Designing a minibinder against the copper chaperone PCu(A)C

A methionine on a strand, with other methionines and histidines nearby, is the most distinctive residue of this site on the copper chaperone PCu(A)C from Zobellella. The binder is a helical miniprotein of 94 residues. All structures and outcomes here come from predicting and scoring complexes, not from measurement.

Target sequence: MKKLGYFFGLVLLSGAGWAQVGVSEGYVRATPPMGPNTAAFMRLQNSGEQERALVAVLSPQAEKVELHTVLEQDGVMQMREVERIAVPAGETVSLQPGGLHIMLLGVKQPLAEGDEVSLELRWDNGDTEQLTLPVKDIRHQAQAAHGQHH

Starting binder: QSLEEALESGNYELTEEEQAELAIRIMKEELGLTEEEAEEVRRFLEENAEVIKDKALGGIIVFALSGLITPEQAAEKLMKLYKEKGLNLSIFRQ

The predicted pose of the binder on its target:
């Protein structure tokens, strides 16, 4: 399914392993001490010849994980759950602030910079990917700017 | 610093006044407003209470605090909102 059956016999040939979507620049935003929800961001790079779609994400550290986007409707910002995130063949899709993201709902313990979050990405072709992402403090940039004025 | 403490604690149950102050801070830091320009924004919001109560402002702040948009994105959206509501700062000029 995710590769040609003779891939091992033709490792000599090396052609079949490129259907996988690569992940880079991934991180999870730190949670506030009292808040249960946060988001994961990353780049999804499809180096294969077929479109793939992210259809589910799981994490042992959250009660629920959803795929979302940010919308602006009549001047008001909203989040909307999406059922899938398509990554066309040869393209990169960014999950980033202001757009598509992975929402972690009901995070079981507070997440702080230096922590790690485990995610399992599930693709529409049945493939799964295991990720360990660093937690980053969103306030880091604001705190750095503040410190420069001291 | 109550605003800084709210950001550090991640407590997003802010009053309309607290949201307005965060909006001013975001714009000041990201757009490089002078103290005088920031005071003009504050005065505008005081004179236009319906802007403070607008879901658009509250949404921008909540999304920025949640990390769902960046501070730069928030500043741009705040500027657009205030221009639409009639604010005229020199930085809004071409």
């Amino acid at each position: 399914m995710k590769k040609l059956g003779y891939f091992f016999g033709l490792v000599l040939l090396s052609g079949a392993g490129w259907a996988q979507v690569g992940v880079s620049e991934g991180y999870v935003r730190a949670t506030p001490p009292m808040g249960p929800n946060t988001a994961a961001f990353m780049r999804l790079q499809n180096s294969g010849e077929q479109e793939r779609a992210l259809v589910a994400v799981l994490s042992p550290q959250a009660e629920k994980v959803e795929l979302h986007t940010v919308l602006e409707q009549d001047g008001v910002m909203q989040m909307r759950e999406v059922e899938r995130i398509a990554v066309p063949a040869g393209e990169t899709v960014s999950l980033q602030p202001g757009g598509l993201h992975i929402m972690l709902l009901g995070v079981k313990q507070p997440l702080a910079e230096g922590d790690e979050v485990s995610l399992e990405l599930r693709w529409d072709n049945g493939d799964t990917e295991q990720l360990t992402l660093p937690v980053k403090d969103i306030r880091h940039q604001a705190q750095a700017a503040h410190g420069q004025h001291h | 610093q109550s605003l800084e403490e709210a950001l550090e604690s991640g407590n997003y149950e802010l009053t309309e006044e607290e949201q307005a102050e965060l909006a001013i801070r975001i714009m000041k830091e990201e757009l490089g407003l002078t103290e005088e320009e920031a005071e003009e924004v504050r005065r505008f919001l005081e004179e236009n209470a319906e802007v403070i109560k607008d879901k658009a402002l509250g949404g921008i702040i909540v999304f920025a605090l949640s990390g769902l948009i960046t501070p730069e994105q928030a500043a741009e959206k705040l500027m657009k909102l205030y221009k639409e509501k009639g604010l005229n700062l020199s930085i809004f000029r071409q």

In the starting model, binder F63 lies across target V70, M77, Q78 and M79, and binder I60, I69 and K77 also gather around target M77. Binder L68 rests against target H101 and shares a backbone hydrogen bond with target G98. This design is the running best at the outset, and every change is made to the binder.

1. What do S9E, A56R and F63Y do? Result: The modelled interface deteriorates, and the starting design stays. Binder Y63 keeps the phenylalanine's partners and adds a hydrogen bond to the backbone of target M79. Binder R56 presses on target G75 and V76, which alanine only grazes, and binder E9 brushes target M34. However, the binder shifts and its K55 leaves target V76. That rearrangement may cost more than the new contacts return.

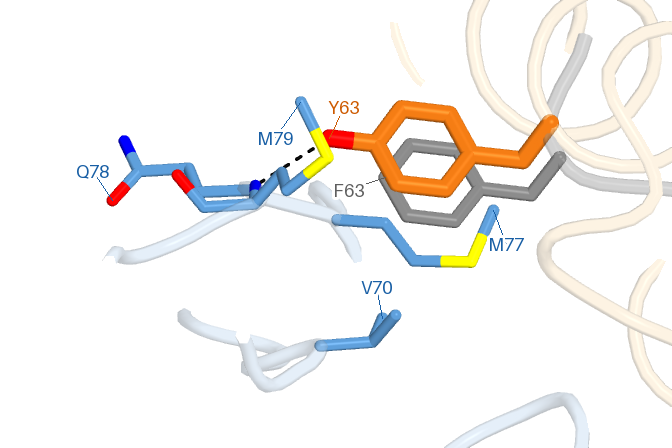
F63Y beside target V70, M77, Q78 and M79, with the old side chain gray, the new one orange and target residues blue. Only one of the repeated predictions is pictured each time, with dashes for its possible hydrogen bonds; the discussion ignores those that don't recur across predictions.

2. How do Y12F, L65F, E72R and Q73R fare? Result: Computed binding goes down sharply, and the changes are dropped. In the running best, binder Q73 hydrogen-bonds to the backbone of target P97 and binder L65 grazes target R29, while the other two positions make no lasting contact. The candidate cannot be placed reliably, so crowding by F65 or loss of the Q73 bond is only a possible cause.

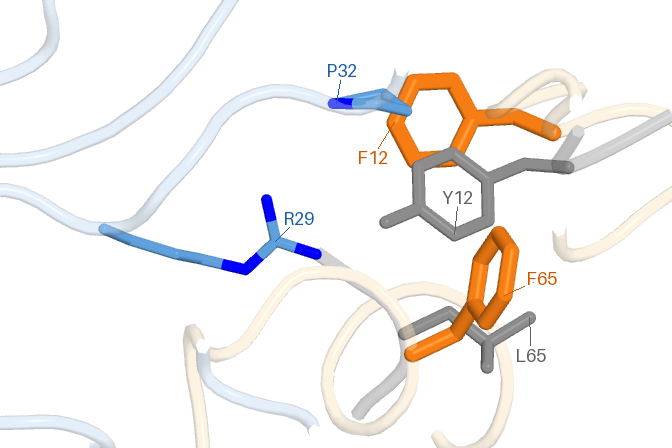
L65F and Y12F, laid onto the earlier pose, near target R29 and P32.

3. What follows from L7D, Y12D and F63T? Result: The set is predicted to be strongly deleterious and is discarded. No dependable pose emerges. Of the three original binder residues, only F63 has steady contacts, and threonine is probably too small to cover its patch around target V70 and M79. The two new negative charges may also contribute.

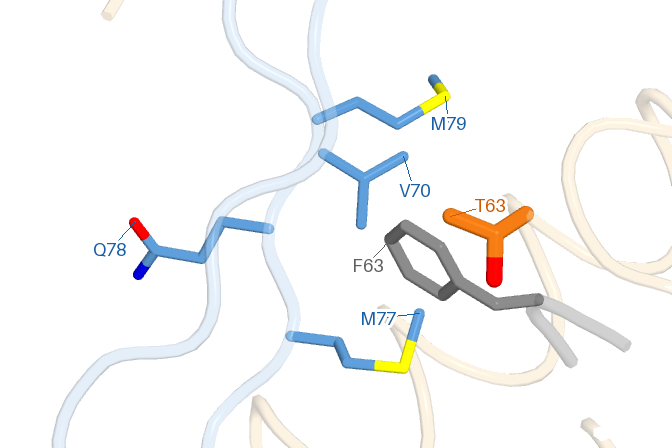
F63T with target V70, M77, Q78 and M79.

4. What happens with E4R, E8K and L68T? Result: The candidate is far inferior by the score, so the starting design remains. Binder E4 and E8 have no steady target partners, whereas binder L68 sits against target H101. A shorter, beta-branched threonine may fit there poorly, but the new pose is too uncertain to show this, and the charge reversals cannot be excluded.

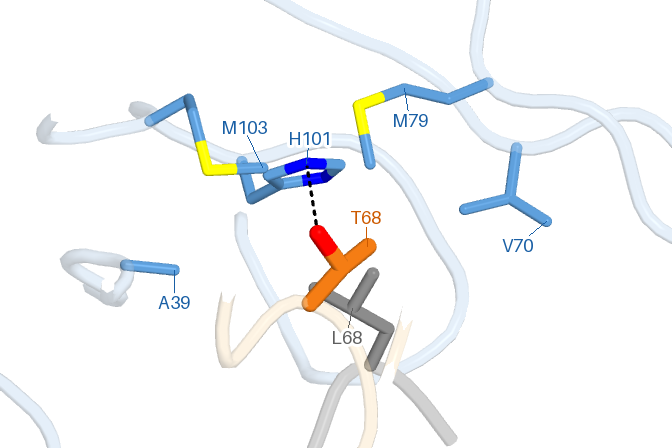
L68T among target A39, V70, M79, H101 and M103.

5. What is the effect of A49P, G59S, S66F and I91V? Result: The modelled interface improves, and all four changes enter the running best. Where glycine only skims target M77, binder S59 lies against it and hydrogen-bonds to its backbone. Binder F66 replaces a faint touch on target R29 with a backbone hydrogen bond and meets target P32, a nonpolar ring suited to an aromatic partner. The pose shifts, bringing binder Y12 to target M34, binder A56 to target G75 and the backbone of binder G67 to target Q141. Binder P49 and V91 make no steady contact, so S59 and F66 are the likelier contributors.

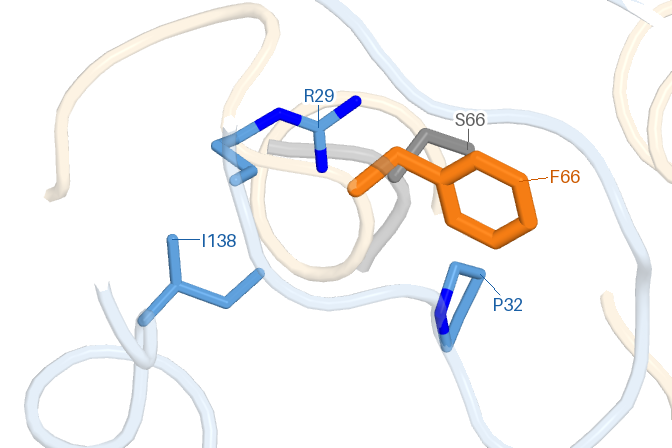
S66F with target R29, P32 and I138.

6. How does the design respond to Y12F, V62P and F63E? Result: Computed binding falls steeply, and candidate 5 remains the running best. The prediction gives no trustworthy placement. Binder E63 would put a charge on the largely nonpolar patch that F63 covers, and proline at the noncontacting position 62 could distort the same helix. Binder Y12, which meets target M34, loses only its hydroxyl.

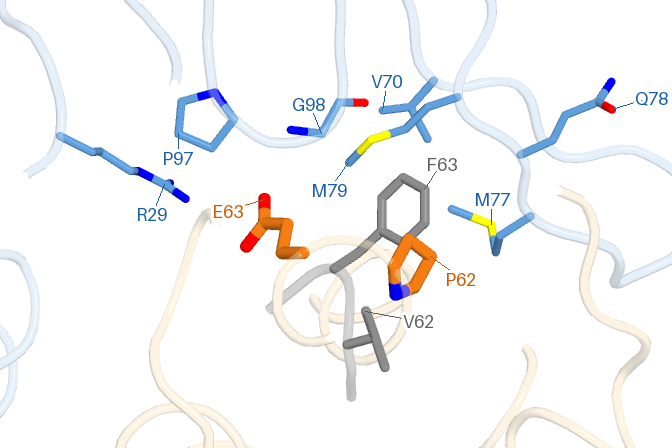
F63E and V62P with target R29, V70, M77, Q78, M79, P97 and G98.

7. What comes of L3F, E8S and R25K? Result: The changes are predicted to be beneficial and are carried forward. Binder L3 meets only target N37, but the larger F3 also reaches target M79, M103 and L105, a hydrophobic cluster. Binder S8 hydrogen-bonds to the backbone of target M77, where glutamate has no steady partner. These gains plausibly outweigh the lost bond between binder F66 and target R29. Binder position 25 has no stable contact in either form.

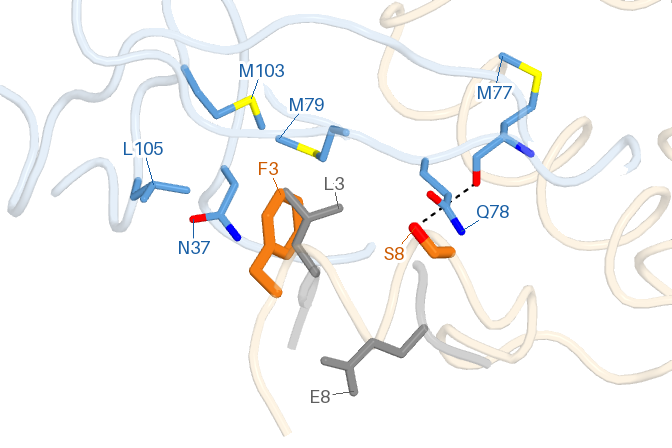
L3F and E8S, with the old binder laid onto the new pose, near target N37, M77, M79, M103 and L105.

8. What do F3D, S59Y and F66Q do? Result: The modelled interface deteriorates greatly, and candidate 7 stays. Binder D3 gives up target N37, M103 and L105, lying instead by target M79 and R80 and bonding to the backbone of target E81. Binder Y59 trades the serine's hydrogen bond for contact with target V76. Binder Q66 only skims target R29 and P32, whereas F66 covers target P32 and M34. The new contacts apparently cannot make up for the lost nonpolar coverage and serine bond.

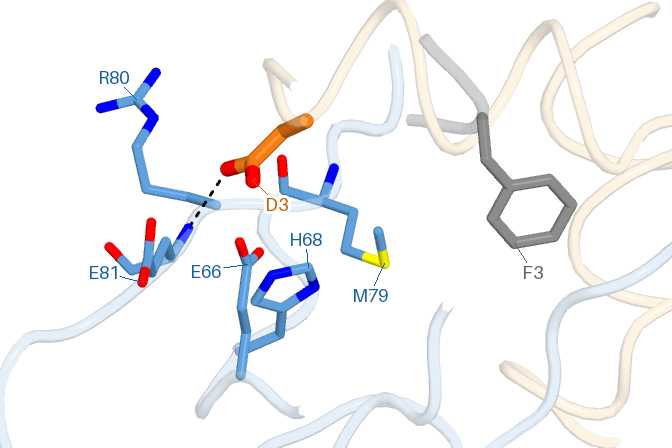
F3D, with the old binder laid onto the new pose, near target E66, H68, M79, R80 and E81.

9. How do E4K, G67M and K77M fare? Result: Together they are predicted to be very harmful, and none is kept. Binder K4 turns a repulsion with target E66 into a salt bridge but loses the glutamate's contacts with target H68 and M79. Binder M67 settles against target R29 and R139, where glycine makes only light contacts. Methionine at binder position 77 still meets target M77 but cannot form the lysine's salt bridge to target E72. These losses may dominate, although the contacts do not clearly explain so large a drop.

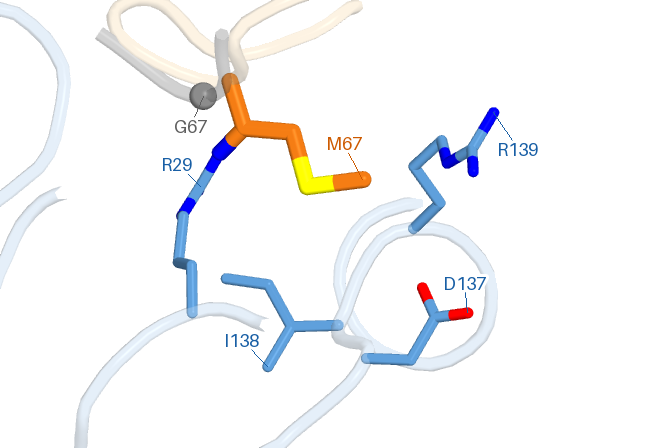
G67M with target R29, D137, I138 and R139.

10. What happens with E4R, I60L and K77A? Result: Computed binding goes down a long way, leaving candidate 7 in place. Binder R4 forms salt bridges with target E66 and E81 while staying against target H68 and M79, and binder L60 sits closer to target M77. But binder A77 reaches neither target E72 nor target M77, and binder Q73 loses its bond to target P97. This candidate and the previous one both remove binder K77 and make position 4 positive, so either could be responsible.

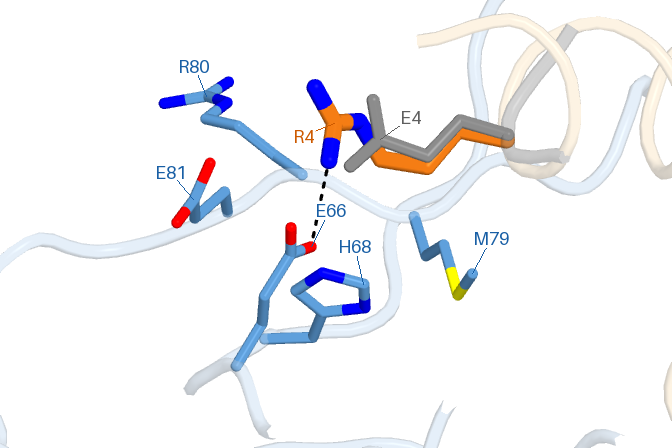
E4R with target E66, H68, M79, R80 and E81.

11. What follows from S8H, I69V and Q73Y? Result: By the score, the candidate is far inferior and is set aside. Binder H8 bonds to the backbone of target M79 instead of target M77. Binder Y73 abandons the glutamine's bond to target P97 and leans on target M77, possibly displacing binder K77, which loses that contact. Binder position 69 touches the target lightly either way.

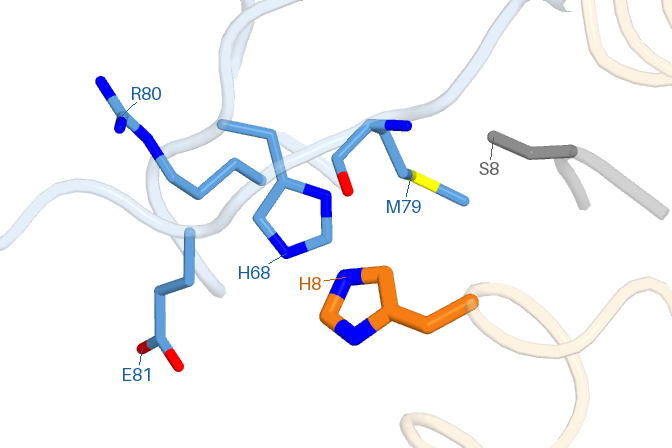
S8H, with the old binder laid onto the new pose, near target H68, M79, R80 and E81.

12. What is the effect of E13N, Q19K and L22E? Result: Computed binding goes up, making this candidate the running best. Binder E13 grazes target M34, whereas N13 has no steady contact, and positions 19 and 22 have none before or after. The contacts do not explain the gain.

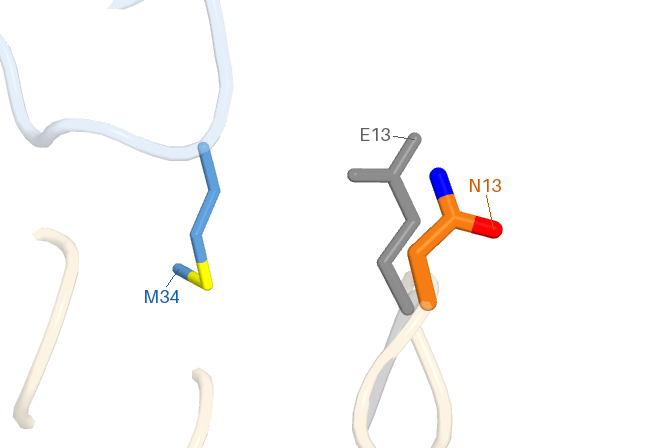
E13N near target M34.

13. How does the design respond to S59W, I60L, A64F and L68Q? Result: The set is predicted to be highly deleterious, and candidate 12 stays. Binder W59 meets target V76, Q78 and M79 but loses the serine's bond to target M77, while L60 loses a faint contact. Binder F64 reaches target I138, and binder Q68 stays near the leucine's partners and adds a hydrogen bond to target H101. The pose shifts, however, separating binder F3, E4 and L7 from target N37, H68 and M79, respectively. The added bulk may lever the first helix away.

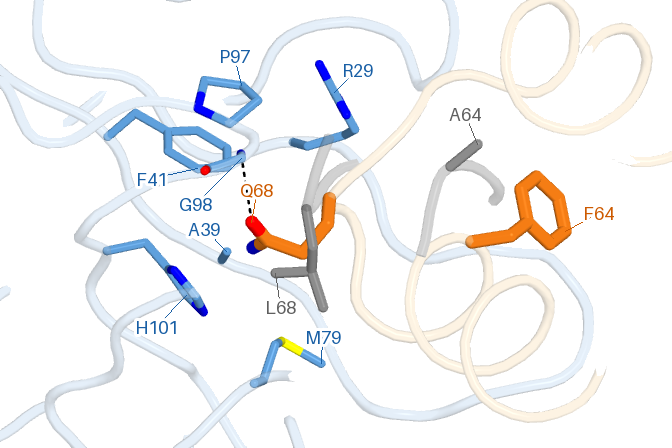
L68Q and A64F with target R29, A39, F41, M79, P97, G98 and H101.

14. What comes of A64Q, Y82F and S90P? Result: The changes are predicted to be roughly neutral and are not adopted. Binder Q64 brushes target R29, as alanine does, and also target R139. Binder positions 82 and 90 have no lasting contact in either form, consistent with so little effect.

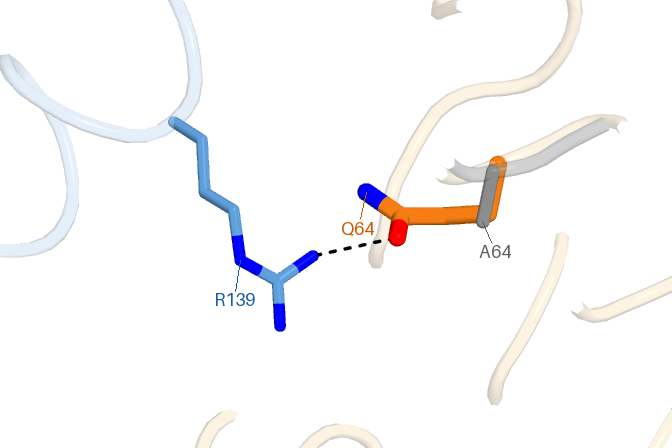
A64Q near target R139.

15. What do Y12I, K25E, F66T and K83Q do? Result: The modelled interface deteriorates, and the running best is unchanged. Binder I12 still meets target M34, binder E25 removes a positive charge from beside target R139, and position 83 stays out of contact. But binder T66 only grazes target R29 and P32, where F66 covers target P32, M34 and N37, and binder S8 loses its hydrogen bond. Loss of the ring is a plausible cause, though it is not isolated.

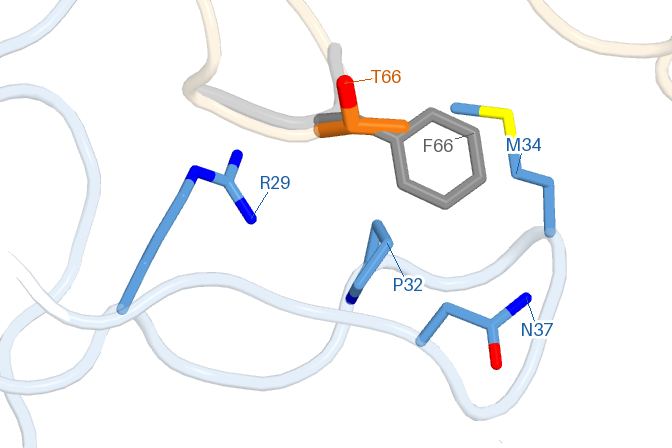
F66T with target R29, P32, M34 and N37.

The overall best is candidate 12, which carries L3F, E8S, E13N, Q19K, L22E, R25K, A49P, G59S, S66F and I91V. It is far superior to the start by the score, and its interface is predicted with confidence.

Final binder: QSFEEALSSGNYNLTEEEKAEEAIKIMKEELGLTEEEAEEVRRFLEENPEVIKDKALGSIIVFALFGLITPEQAAEKLMKLYKEKGLNLSVFRQ

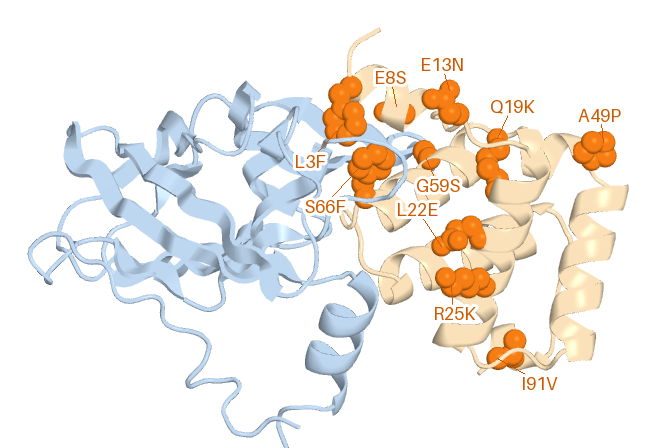
The whole final complex, with the target pale blue, the binder pale orange and side chains that differ from the start as orange spheres.

What does this target want from a binder? Because the changes come in groups, each preference is an inference. The predictions favor nonpolar coverage of its methionine-rich surface: binder F3 on target M79, M103 and L105, binder F63 across target V70, M77 and M79, binder F66 on target P32 and M34, and binder L68 against target M79 and H101. They also favor small serines at binder positions 8 and 59, which hydrogen-bond to the backbone of target M77, and a lysine at binder position 77 that pairs with target E72.

They disfavor sets that put small, polar or charged residues in place of those phenylalanines, bulky rings in place of those serines, or proline within the helix carrying F63. Sets with a positive charge at binder position 4 also score poorly, even when it forms salt bridges. A new contact should therefore be weighed against what the rest of the modelled interface loses.